# Substitutions in a minibinder against a Bacteroidota sorting-domain protein

The target was a secretion system C-terminal sorting domain-containing protein from unclassified Bacteroidota, possibly a single domain of it.

Target sequence: MNKVLVCHNGHTICISNNALPAHLAHGDCIGSCQNINKSKQFNNKYFEKEINFNIQPNPAKNETNINFSIPDNDDVVLTVYNFMGQKVAELFNNYAISGEDYSVVFSLSNLSSGVYVVILKTSNVYEKRKLFIVK

Starting binder: MEELEAKLEAIRAMFRENPEEIREFARRMREGKVGLRQLYFFYLVFTDDETEEEREEAERLLRKMFDSDEEYEEFMEFFREAARKKFGIELD

Computed backbone of the complex, before any changes:
């Protein structure tokens, strides 16, 4: 669930991330109406600060760490897919606490060299990163 | 970029380890038999957020999966159009 708060016509609403471009084009501001100045509605860097999500090392050989934190308490699903869209691992599927740093060790011993996609998904967040495996 | 060579090797390995799977994907796409999920992940792996060097290497290797340059170009035209049309509509 990829949702974010926006201020729309004086109302704070929760929308999907996919709907965000339409709301920004409409002049809506990210965040609640009480805490948002309209002059800040075009600052795209605000999105980059709602979540921390990285893979290190990447490229990786034998294992890697997938690190994340989320801005609000939520259920988090962290999944790895191959180039054909087949799930090859589910690394996290649990409730997570905002502000806590999560680190998942992912063993690559059962995967071949190649390019994979790691997806972090919550009610309000959808993030993707490529994982490069070189044995 | 120090890590670029390792990324290129991962791309090369993907083609080396999965040549028949990639050829079959290309065939199925020309026949209109590829689902949106498979198309999306193929797009993410091969085109989205890549450096030019990574993209060029992937395209060079993908071209080798076809019997002729004409077949490759027809596939790429179809793929780019399908990706543009479908992914602009798909919201998760």
């Amino acid at each position: 669930m990829n949702k974010v708060l926006v201020c729309h016509n004086g109302h704070t609403i929760c929308i999907s991330n996919n709907a965000l471009p339409a709301h920004l084009a409409h002049g809506d501001c990210i965040g609640s109406c009480q805490n948002i100045n309209k002059s800040k509605q075009f600052n795209n860097k605000y999105f980059e600060k709602e979540i921390n999500f990285n893979i290190q090392p990447n490229p990786a050989k034998n294992e890697t760490n997938i690190n994340f934190s989320i801005p609000d308490n939520d259920d988090v699903v962290l999944t790895v897919y191959n180039f054909m869209g087949q799930k090859v691992a589910e690394l996290f599927n649990n409730y997570a606490i905002s502000g806590e740093d999560y680190s998942v060790v992912f063993s690559l011993s059962n995967l071949s060299s190649g390019v994979y996609v790691v997806i972090l998904k919550t009610s309000n967040v959808y993030e993707k990163r490529k994982l490069f495996i070189v044995k | 970029m120090e890590e670029l060579e390792a990324k290129l090797e991962a791309i090369r390995a993907m083609f080396r380890e999965n040549p028949e799977e990639i050829r079959e994907f290309a065939r199925r796409m020309r026949e209109g038999k590829v689902g949106l999920r498979q198309l999306y992940f193929f797009y993410l792996v091969f085109t989205d957020d890549e450096t030019e060097e990574e993209r060029e290497e992937a395209e060079r290797l993908l071209r080798k999966m076809f019997d002729s340059d004409e077949e490759y170009e027809e596939f790429m035209e179809f793929f780019r159009e399908a990706a543009r049309k479908k992914f602009g509509i798909e919201l998760d």

Nothing was tested at the bench, and all structures and effects on binding were predicted by a model.

## E to K at position 54

In the starting binder, which served as the first template, E54 of helix 4 grazed target F132. The complex with the K mutant was predicted to bind less tightly than the template. K54 held no stable contact and the binder shifted. So faint an original contact did not readily explain the decline.

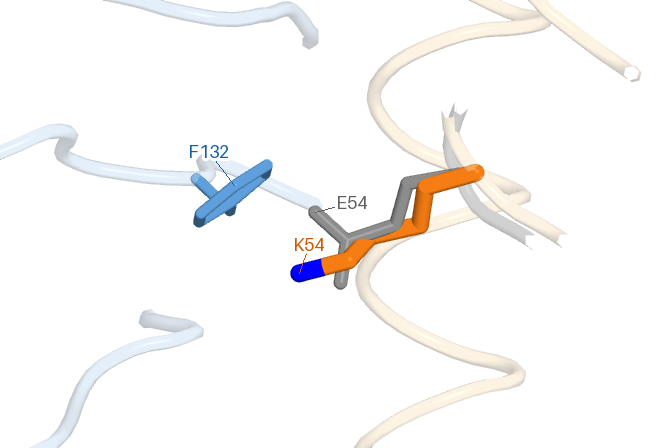
E to K at position 54 near target F132, with the old side chain gray, the new one orange and target residues blue. Only one of the repeated predictions is pictured each time, with dashes for its possible hydrogen bonds; a bond that most other predictions lack is treated as absent in the text.

## N to R at position 18

Binder N18, in the loop after helix 1, rested against target F83. With R here, the modelled interface bound about as well as before. The binder moved, R18 only brushed target N82, M84 and S112, and binder Q38 left M84. The original N18 contact therefore seemed dispensable.

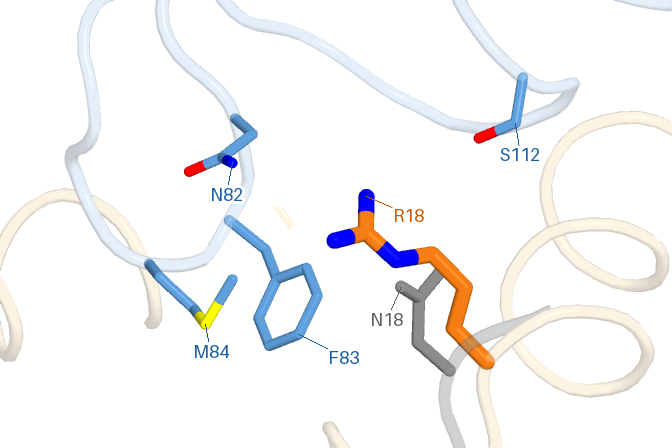
N to R at position 18, with target N82, F83, M84 and S112.

## A to I at position 10

Binder A10 in helix 1 lay against target G114 and F132. The I mutant lost a great deal of predicted affinity. I10 also reached target P59, I133 and V134, but binder A6, E9 and A13 all lost their contacts. The branched side chain probably propped the helix away from a surface that alanine could approach closely.

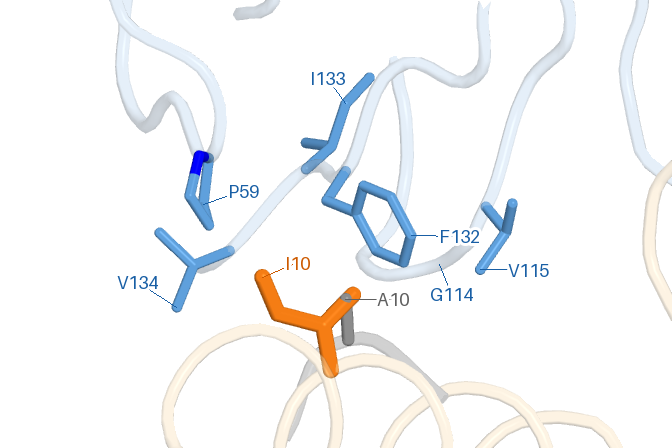
A to I at position 10, with target P59, G114, V115, F132, I133 and V134.

## A to G at position 6

A turn earlier, binder A6 met target P59. For the G mutant, computed affinity stayed roughly level with the template. G6 skimmed target P59 and V134, the binder shifted, and its Q38 parted from target M84. The alanine methyl group apparently contributed little.

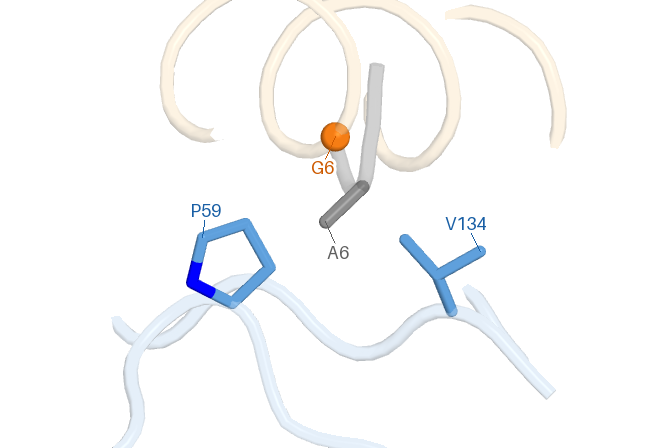
A to G at position 6, with target P59 and V134.

## I to H at position 22

Binder I22 in helix 2 leaned on the ring of target F83. As a result of the substitution to H, predicted affinity decreased sharply. H22 still touched F83, although the binder was repositioned. A polar imidazole was probably a poor replacement for an aliphatic group against this hydrophobic residue.

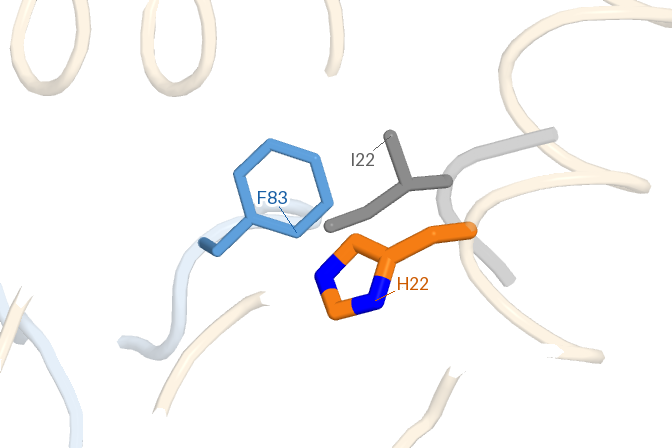
I to H at position 22, with target F83.

## K to M at position 7

Binder K7 in helix 1 lay along target P59 and F132. The prediction for the M mutant was a steep decline from the template. The model could not place this binder reliably, so no new contacts could be assigned. Methionine resembles the lysine stem but lacks its charge; whether that caused the loss remained unclear.

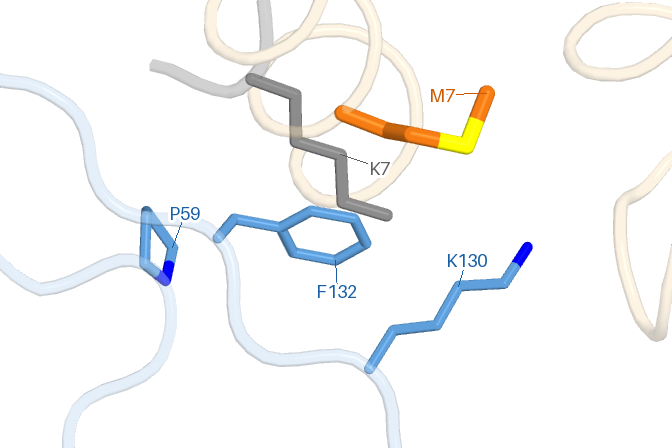
K to M at position 7, with target P59, K130 and F132.

## M to L at position 14

Binder M14 in helix 1 contacted target F83 and V115. The complex with the L mutant was predicted to bind more tightly, and this mutant became the template. L14 met the same residues with the binder in an adjusted position. The shorter, less flexible leucine may have fitted this hydrophobic patch more snugly.

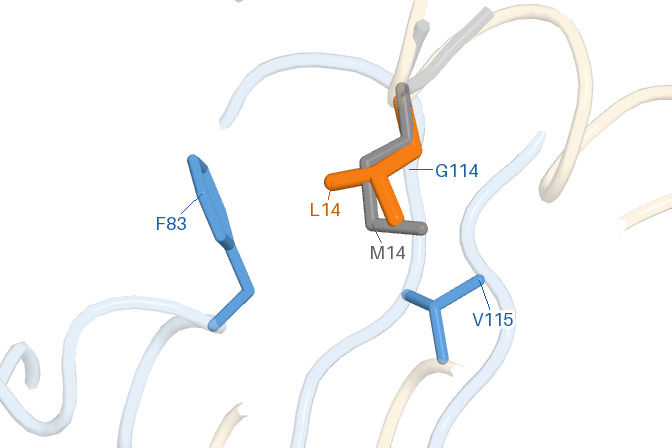
M to L at position 14, with target F83, G114 and V115.

## F to I at position 41

Binder F41 in helix 3 covered target Y81, G85, V117 and I119. For the I mutant, the interface was expected to bind much as the template did. I41 exchanged I119 for target F83, and as the binder shifted, its F25 gained target M84 while its Q38 lost it. A moderately sized hydrophobic group seemed sufficient, aromatic or not.

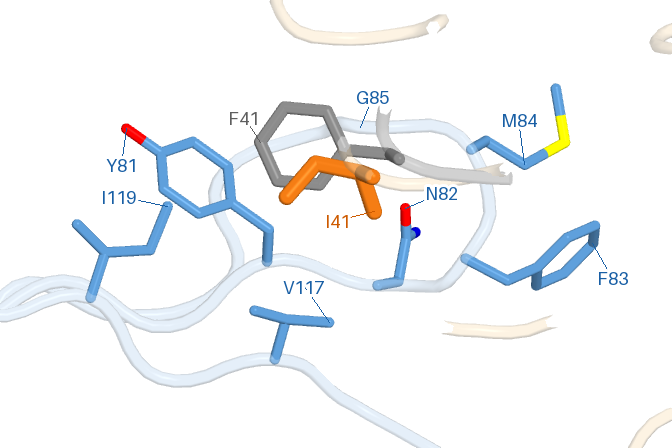
F to I at position 41, with target Y81, F83, G85, V117 and I119.

## R to V at position 37

Binder R37 in helix 3 lay against target Y81 and hydrogen-bonded to the backbone of target G85. The V mutant largely kept its predicted affinity. The binder moved, and V37 had no lasting contact. The arginine's interactions may have barely repaid the cost of ordering a long, well-solvated side chain.

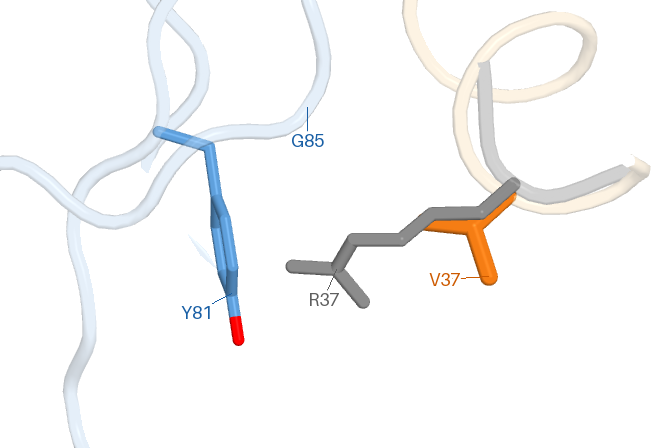
R to V at position 37, with target Y81 and G85.

## E to Y at position 50

Binder E50, in the loop after helix 3, had no persistent target contact. For the Y mutant, predicted affinity rose relative to the template, and the substitution was carried forward alongside L14. Y50 hydrogen-bonded to target K130 and nestled against both K130 and F132. Tyrosine likely suited this site by offering a ring for nonpolar contact together with a polar hydroxyl. The gain came even though binder L14, R37 and Q38 lost contact with target F83, Y81 and M84, respectively.

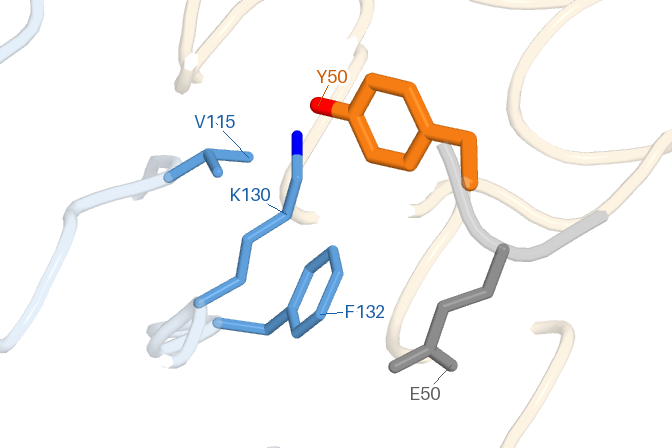
E to Y at position 50, with target V115, K130 and F132.

## L to F at position 14

In the new template, binder L14 rested on target V115. With the substitution to F, computed affinity decreased. F14 met target F83 and G114 instead, and binder F25 and Q38 reached target M84, but the backbones of binder L44 and V45 lost their hydrogen bonds to target K130. The ring probably took too much room, disturbing helix 3 in a way that methionine and leucine did not.

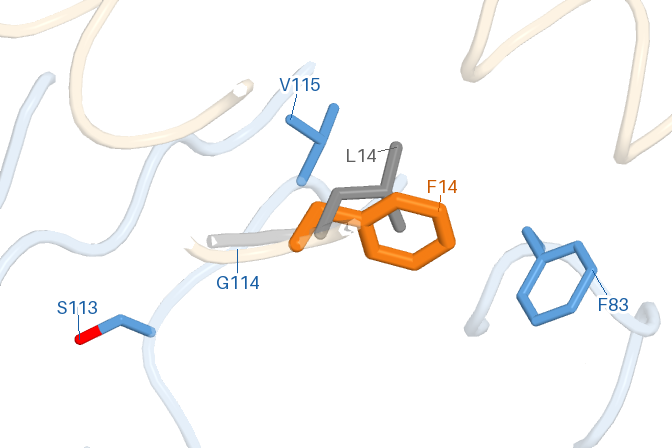
L to F at position 14, with target F83, S113, G114 and V115.

## E to S at position 17

Binder E17, at the end of helix 1, touched target S112. The S mutant showed no clear departure from the template in predicted affinity. S17 made only glancing contact with target S113, suggesting that the glutamate added little beside this polar loop.

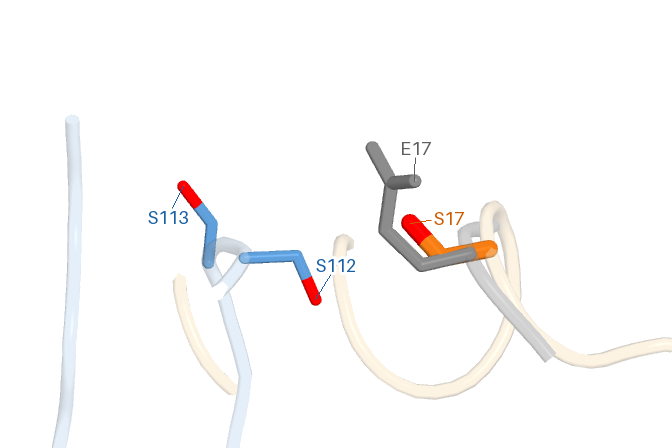
E to S at position 17, with target S112 and S113.

## V to Y at position 45

Binder V45 in helix 3 sat against target F83 and V115, its backbone hydrogen-bonded to target K130. The complex with the Y mutant was predicted to bind far less tightly than the template. Y45 pushed in among target N82, F83, V115, Y116 and V117 and formed hydrogen bonds to the target backbone, but the K130 bond disappeared. The binder shifted, gaining some helix 1 contacts while losing others, including the F46 contact and F42 backbone bond with target F83. Tyrosine was probably too large for the site, whatever new contacts it made.

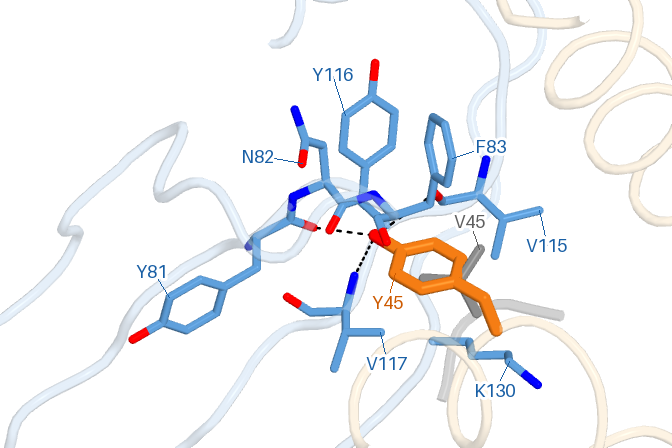
V to Y at position 45, with target Y81, N82, F83, V115, Y116, V117 and K130.

## E to D at position 17

This substitution shortened binder E17, which touched target S112, but preserved its charge. The modelled interface bound about as well as the template's. D17 grazed target S113. Binder A10, I11 and L14 picked up target G114, F132 and F83, respectively, while binder F42 lost its backbone bond to F83. Taken with the serine mutant, this suggested that neither length nor charge was critical here.

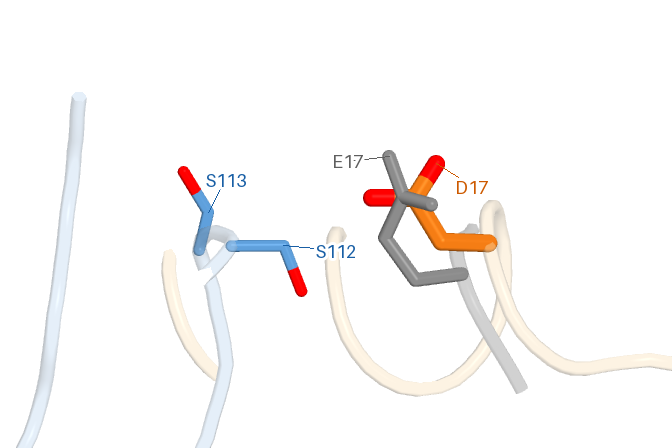
E to D at position 17, with target S112 and S113.

## E to R at position 90

Binder E90, in the C-terminal tail, made no regular contact with the target. The R mutant essentially retained its predicted affinity. R90 found no stable partner either, which probably explained why the charge reversal mattered so little.

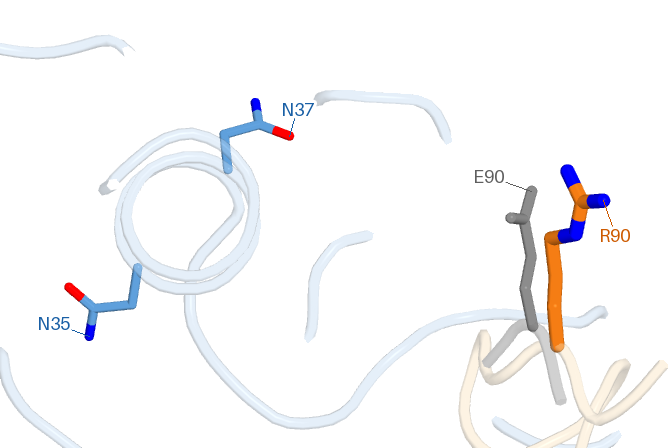
E to R at position 90, with target N35 and N37.

## F to W at position 41

In the current template, binder F41 contacted target Y81, G85 and I119. For the W mutant, expected affinity fell. W41 added target V117, and binder L14 regained target F83. However, binder Y40 lost its hydrogen bond to target Y126, F42 its backbone bond to F83, and E17 its contact with S112. The indole may have crowded a site that had accommodated the smaller phenylalanine and isoleucine.

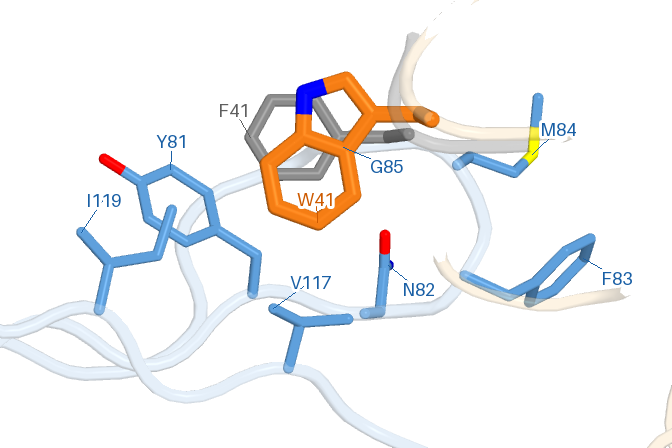
F to W at position 41, with target Y81, G85, V117 and I119.

## The resulting design

The best design combined M to L at position 14 with E to Y at position 50. It had a confidently modelled interface and was predicted to bind far better than the starting binder.

Final sequence: MEELEAKLEAIRALFRENPEEIREFARRMREGKVGLRQLYFFYLVFTDDYTEEEREEAERLLRKMFDSDEEYEEFMEFFREAARKKFGIELD

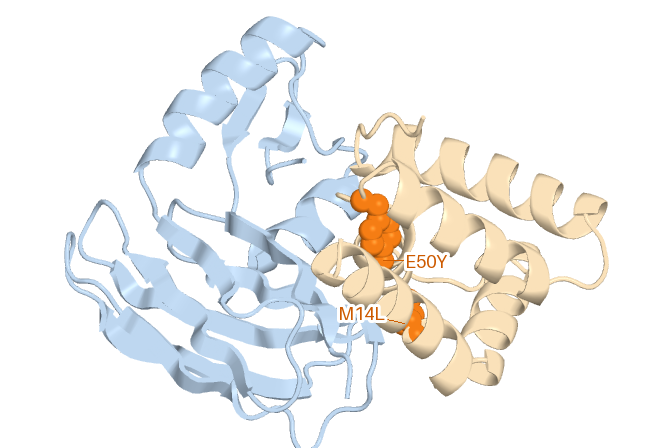
The final complex, with the target pale blue, the binder pale orange and the substituted side chains as orange spheres.

## What the predictions favored

The interface centered on the hydrophobic target residues F83, V115, V117 and F132. Against this surface, the predictions favored nonpolar binder side chains of restrained size: A at position 10, L at 14, I at 22, F or I at 41, and V at 45. They also favored keeping K at position 7 and, less explicably, E at 54. At position 50 they favored tyrosine, which could both hydrogen-bond to target K130 and cover F132.

The best design also retained hydrogen bonds from the backbones of binder L44, V45 and D48 to target K130, a salt bridge from D48 to target K128, and a hydrogen bond from binder Y40 to target Y126, although none was tested in isolation. Binder positions 6, 17, 18, 37 and 90 tolerated the substitutions tried.

The predictions disfavored histidine at binder position 22 and, most consistently, extra bulk at positions 10, 14, 41 and 45. Larger residues there reached new parts of the target, but each cost existing interactions and lowered predicted affinity.